The surface that the binder covers on this target, an IPExxxVDY family protein from unclassified Bacteroidota, combines hydrophobic side chains on strands, loops rich in acidic residues, and a stretch near the N terminus that mixes basic and nonpolar groups. The binder is a 67-residue minibinder with three helices.

Target sequence: MTKAKRHRLTIDSEFNFSIFGIHTSEKDYKLCWLINEHLSLKLSKSEDIFLEAKNGVIHNYSAYSHFDDNEEILYRLISNKNGVNYLVEELKNIDFIFQIFDKDNVSKISSDLKKVENVLGVIKIDLKLIKAKSKQLFEI

Starting binder sequence: SRLEMRLLKVRATMKYPMREIGVSSEEYKKIFKEFEEYIYSEGLYGLSLKELAKAYVEFYNENFANQ

Every structure here is computed, and every binding outcome is judged from those models rather than measured. Each round alters the best design so far, and its changes carry forward only if they improve on it.

Round 1 makes V10A+A53E, at two binder residues that both rest against target F15. For this pair, the model expects binding to hold about level, so the starting design stays. Binder A10 has no steady contact, E53 only grazes target I11 and N16, and binder T13 and L49 also leave F15. This suggests that some of the packing there is dispensable.

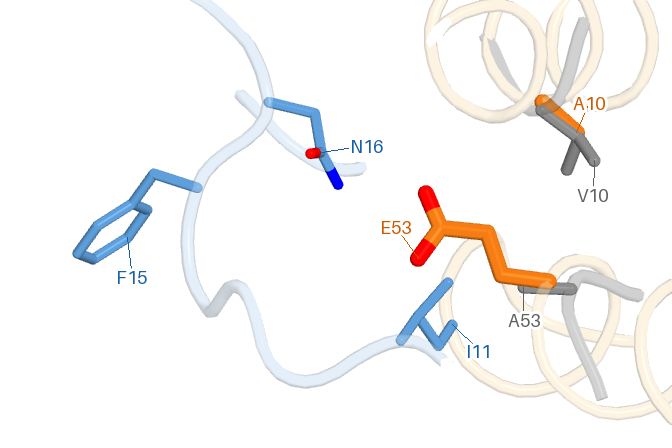
V10A+A53E is shown with old side chains gray, new ones orange, and target I11, F15 and N16 blue. The close-ups each come from a single predicted structure, whose polar contacts are dashed; the discussion ignores those that don't recur across predictions.

Round 2 tries A12G+K29V. Binder A12, in helix 1, sits against target F101, and binder K29, in helix 2, against target E72. What the pair does, basically, is reduce predicted binding sharply. The model cannot place this variant confidently. Glycine may loosen the helix and remove a snug methyl group, though valine could share the blame.

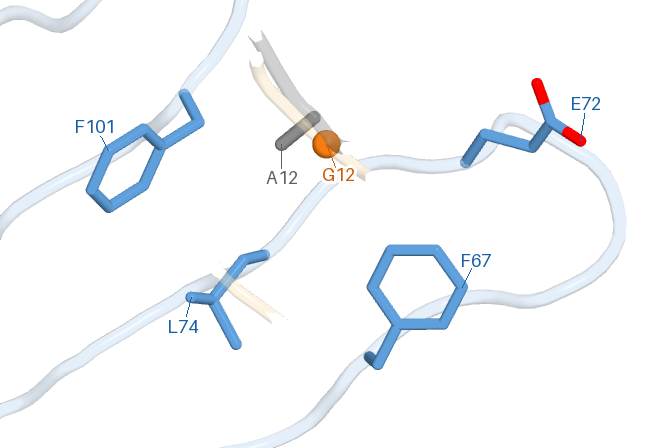
A12G is shown with target F67, E72, L74 and F101.

Round 3 brings R11S+K29R. Binder R11 lies on target F67 and E72, forms salt bridges with D69 and E72, and hydrogen-bonds to the D69 backbone, while binder K29 leans on E72. Looking at these changes, the computed binding verdict is strongly unfavorable. Serine only brushes target F67 and E72. Binder R29 gains a salt bridge to E72 and a hydrogen bond to the target N70 backbone, which apparently cannot replace what R11 supplies.

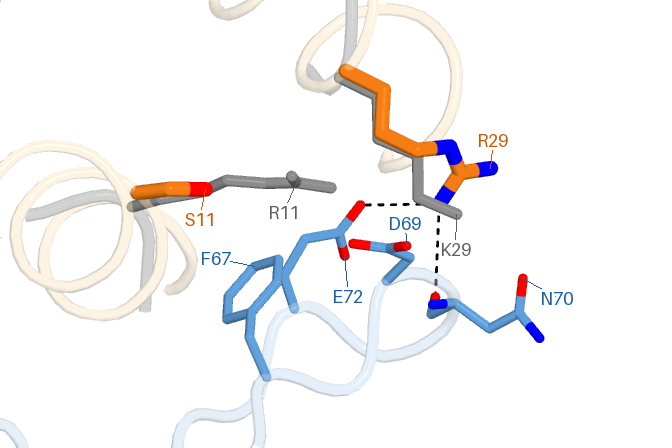
R11S+K29R is shown with target F67, D69, N70 and E72.

Round 4 makes E27Q+N61D. Binder E27 skims target K5, and binder N61 touches target R8 and hydrogen-bonds to the L9 backbone. The model expects binding to stay about the same. Glutamine finds no steady partner, and aspartate trades the backbone bond for a salt bridge with R8, plausibly an even exchange.

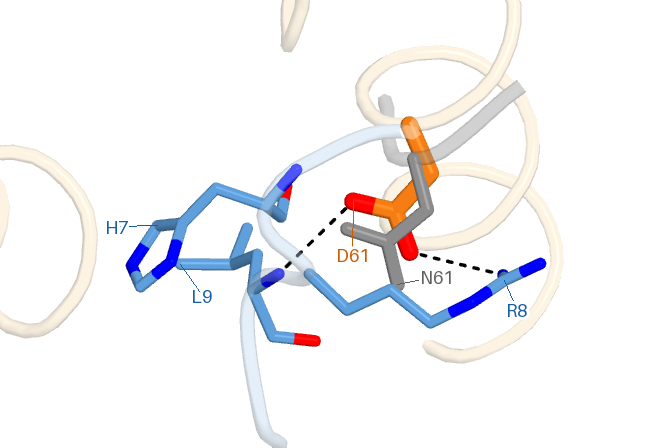
N61D is shown with target H7, R8 and L9.

Round 5 tests T13M+K15N in helix 1. Binder T13 touches target F15. Binder K15 lies along target E72, hydrogen-bonds to the E71 and E72 backbones, and forms a salt bridge with D102. The effect is a steep drop in predicted binding. Methionine meets target I140, with a backbone hydrogen bond to target N16. Asparagine keeps E72 but loses E71 and D102, probably because it is short and uncharged, although either change may cause the drop.

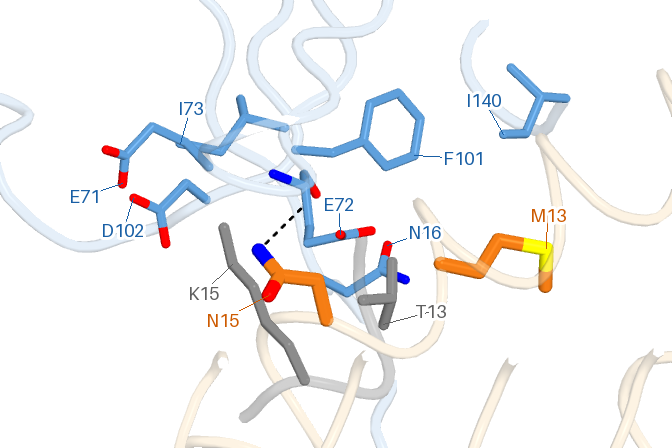
T13M+K15N is shown with target N16, E71, E72, D102 and I140.

Round 6 introduces A12W+K15F, replacing the binder alanine on target F101 and the lysine linking target E71, E72 and D102. The predicted verdict on binding is heavily unfavorable. No reliable bound arrangement emerges, so the cause is uncertain. Tryptophan may be too large for the space, and phenylalanine cannot make lysine's polar bonds.

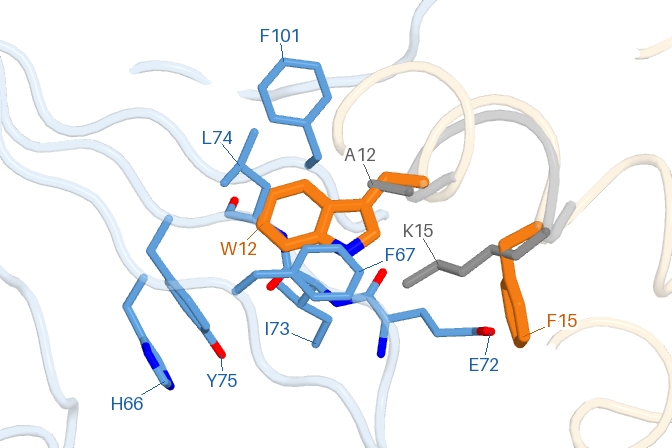
A12W+K15F is laid onto the earlier design's pose, with target F67, E72, L74 and F101.

Round 7 makes the single change K54Q, where binder helix 3 touches target I11. For K54Q, the model expects binding to hold. Glutamine rests on I11 too, so this contact seems to have no need of a charge.

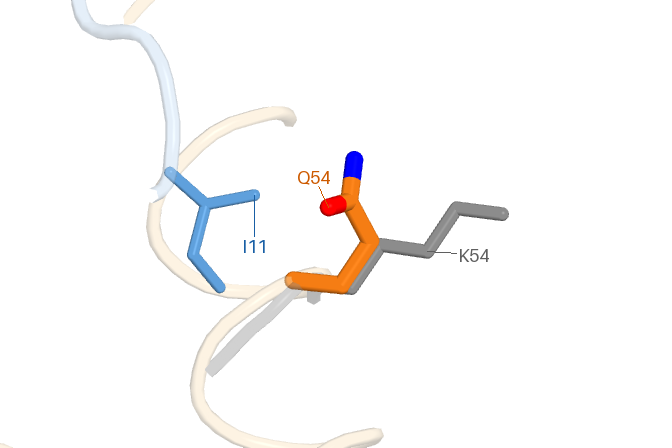
K54Q is shown with target I11.

Round 8 tries L49F+A65L. Binder L49 contacts target F15 and E139, and binder A65, in the final loop, contacts target R8. In essence, these changes leave predicted binding as it was. Phenylalanine keeps the same partners and leucine adds target H7, while binder V10 loses F15. The extra bulk appears to fit without adding much.

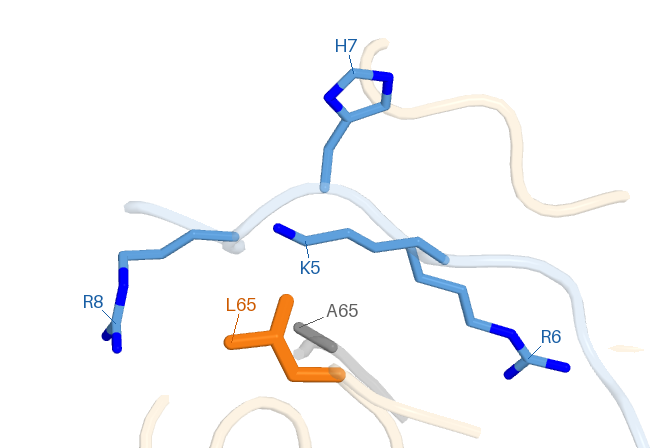
A65L is shown with target K5, R6, H7 and R8.

Round 9 brings I21V+Y28N. Binder I21 lies against target H7 and L9, and binder Y28 against target E72. Here the computed binding verdict is neutral. Valine retains both partners and asparagine hydrogen-bonds to E72, so the smaller residues probably do comparable work.

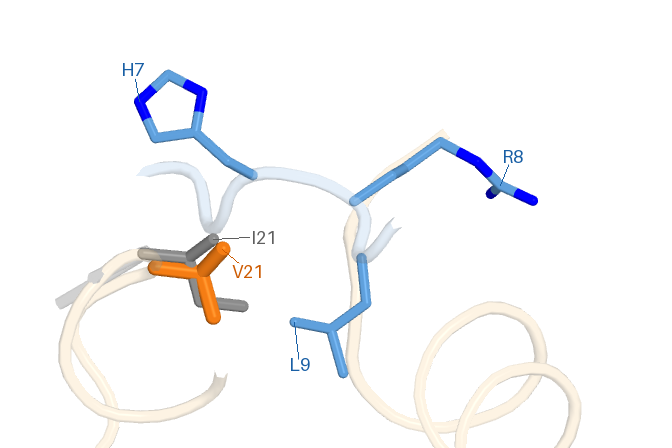
I21V is shown with target H7, R8 and L9.

Round 10 makes Y40R+A53M. Binder Y40, in helix 2, has no lasting target contact, and binder A53, in helix 3, touches target F15. For this pair, the model expects binding to rise, and the variant becomes the best design so far. Arginine also lacks a steady partner, while methionine reaches target S13 as well as F15. A longer nonpolar chain likely fills this space better, though an indirect contribution from Y40R cannot be excluded.

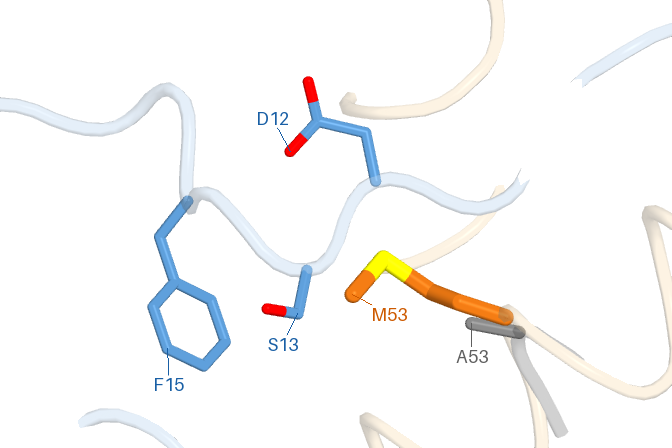
A53M is shown with target D12, S13 and F15.

Round 11 adds L8K to that design, at a binder leucine resting on target F67. What L8K does, basically, is leave modelled binding where it stands. Lysine still lies on F67, its hydrocarbon stem presumably standing in for leucine.

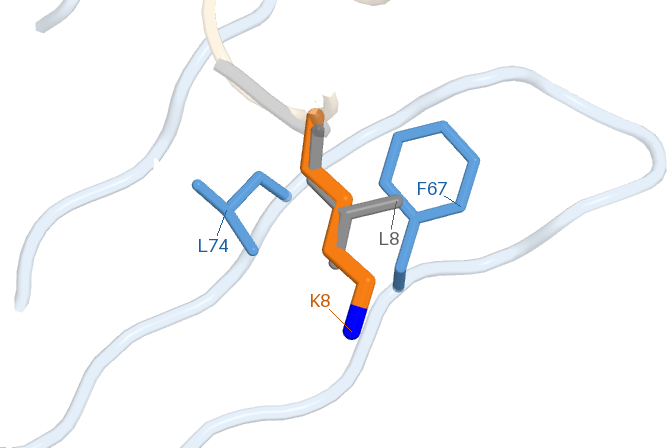
L8K is shown with target F67 and L74.

Round 12 tests R19K+I21L. Binder R19 forms a salt bridge with target D104, and binder I21 touches target H7 and L9. Looking at this pair, the predicted binding verdict is neutral. Leucine keeps both contacts while lysine holds none steadily, which suggests that the D104 bridge contributes little.

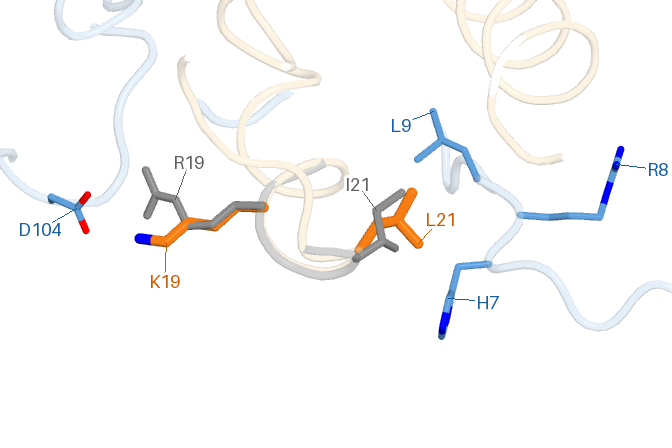
R19K+I21L is shown with target H7, R8, L9 and D104.

Round 13 makes R2Y, replacing a binder arginine that pairs with the charge of target E47. The model expects binding to remain roughly level. Tyrosine settles against target I140 instead, so either the salt bridge is minor or the new packing offsets its loss.

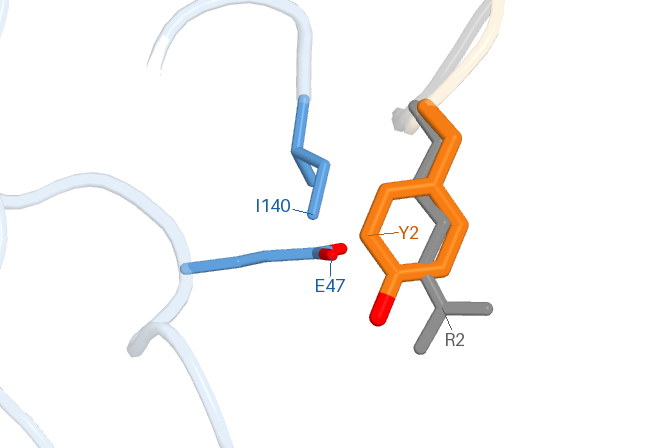
R2Y is shown with target E47 and I140.

Round 14 tries K9M. In the best design so far, binder K9 lies against target L74, R76 and F101 and hydrogen-bonds to the I140 backbone, with its positive charge near that of R76. The change boosts predicted binding and carries forward. Methionine gives up the hydrogen bond, keeps the packing and adds target E139. With no second change involved, the gain belongs to K9M, probably because it suits the nonpolar neighbors and ends the repulsion from R76.

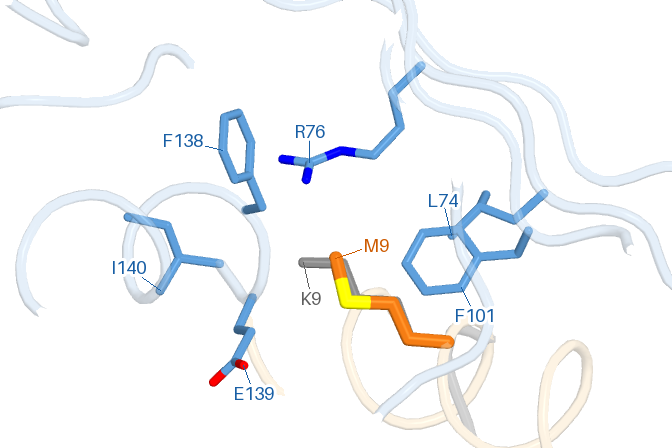
K9M is shown with target L74, R76, F101, E139 and I140.

Round 15 brings R11M+T13Y. Binder R11 rests on target F67 and bridges to D69 and E72, while binder T13 touches target F15. The computed binding verdict is unfavorable. Methionine preserves packing with F67 and E72 but none of the polar bonds. Tyrosine contacts target F15, N16 and F101 and bonds to the N16 backbone. As with R11S, losing arginine's polar network is the likelier cost.

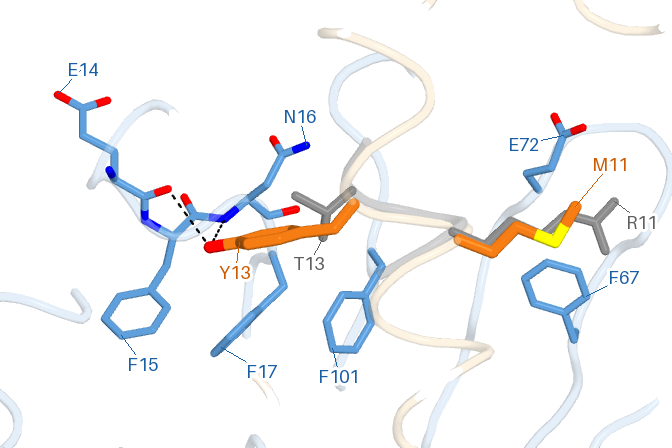
R11M+T13Y is shown with target F15, N16, F67, E72 and F101.

Round 16 makes K15Q+F64W. Binder K15 joins the target E71 and E72 backbones to D102, and binder F64 just reaches target R6. For these changes, the model expects binding to fall. Tryptophan likewise only grazes R6, while glutamine keeps the backbone bonds but loses the D102 salt bridge and the packing on E72. That points to a need for lysine's charge and reach.

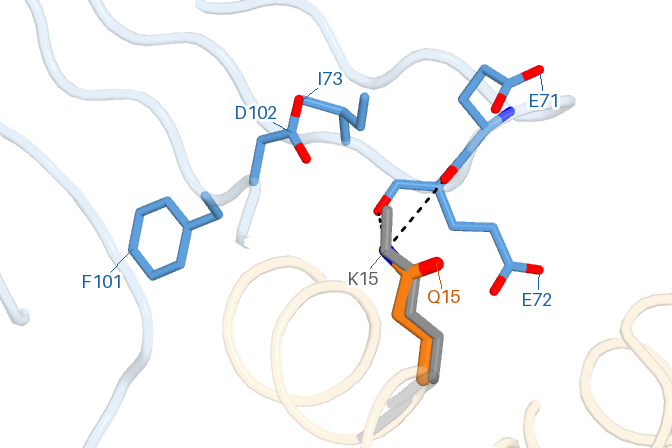
K15Q is shown with target E71, E72 and D102.

Round 17 tests R19Y+A65Y, at the binder arginine paired with target D104 and the alanine on target R8. What the pair does is reduce predicted binding. Binder Y19 hydrogen-bonds to target E72, binder Y65 covers target H7 and R8, and binder Y16 loses its packing against target D102. Earlier rounds tolerate both loss of the D104 bridge and leucine at position 65, so the rings may disturb their neighbors, but the contacts do not settle the cause.

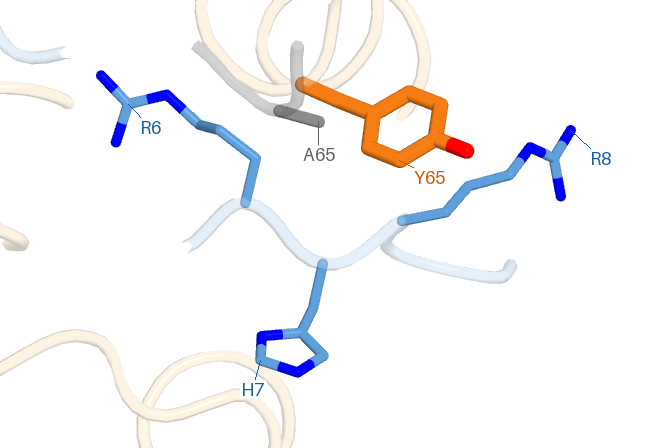
A65Y is shown with target R6, H7 and R8.

The best design overall comes from round 14 and carries K9M+Y40R+A53M. It is predicted to bind far better than the start, with a confidently modelled interface.

Final binder sequence: SRLEMRLLMVRATMKYPMREIGVSSEEYKKIFKEFEEYIRSEGLYGLSLKELMKAYVEFYNENFANQ

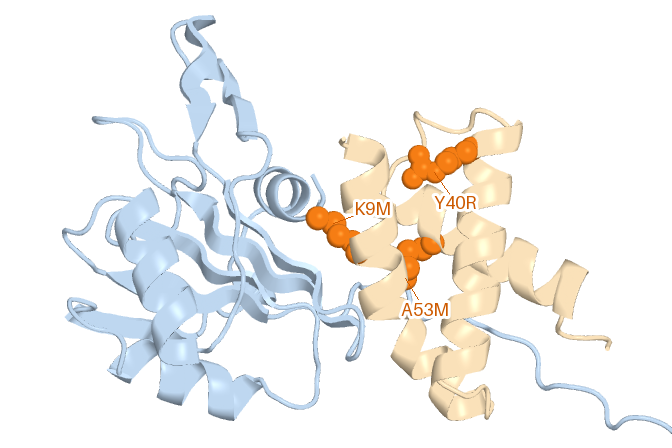
The whole final complex shows the target in pale blue and the binder in pale orange, with the K9M+Y40R+A53M side chains as orange spheres.

The predictions favor a binder whose first helix lays nonpolar groups across target F67, L74 and F101 and offers positive charges to the acidic residues alongside. On the binder, that means methionine at position 9, a side chain with a hydrocarbon stem at 8, and probably a small alanine at 12. Arginine at 11 serves target D69 and E72, while lysine at 15 serves target D102 and the nearby backbone, with binder Y16 also bonding to D102. Helix 3 covers target L9, I11 and F15, and methionine appears to suit its position 53.

The models disfavor a positive charge beside target R76. They also rank lower every variant that replaces binder R11, A12 or K15, although each carries a second change, so binder T13 and K29 may matter too. Paired tyrosines at 19 and 65 are likewise disfavored. Binder positions 2, 8, 10, 21, 27, 28, 49, 54 and 61 accept the substitutions tried with little predicted effect.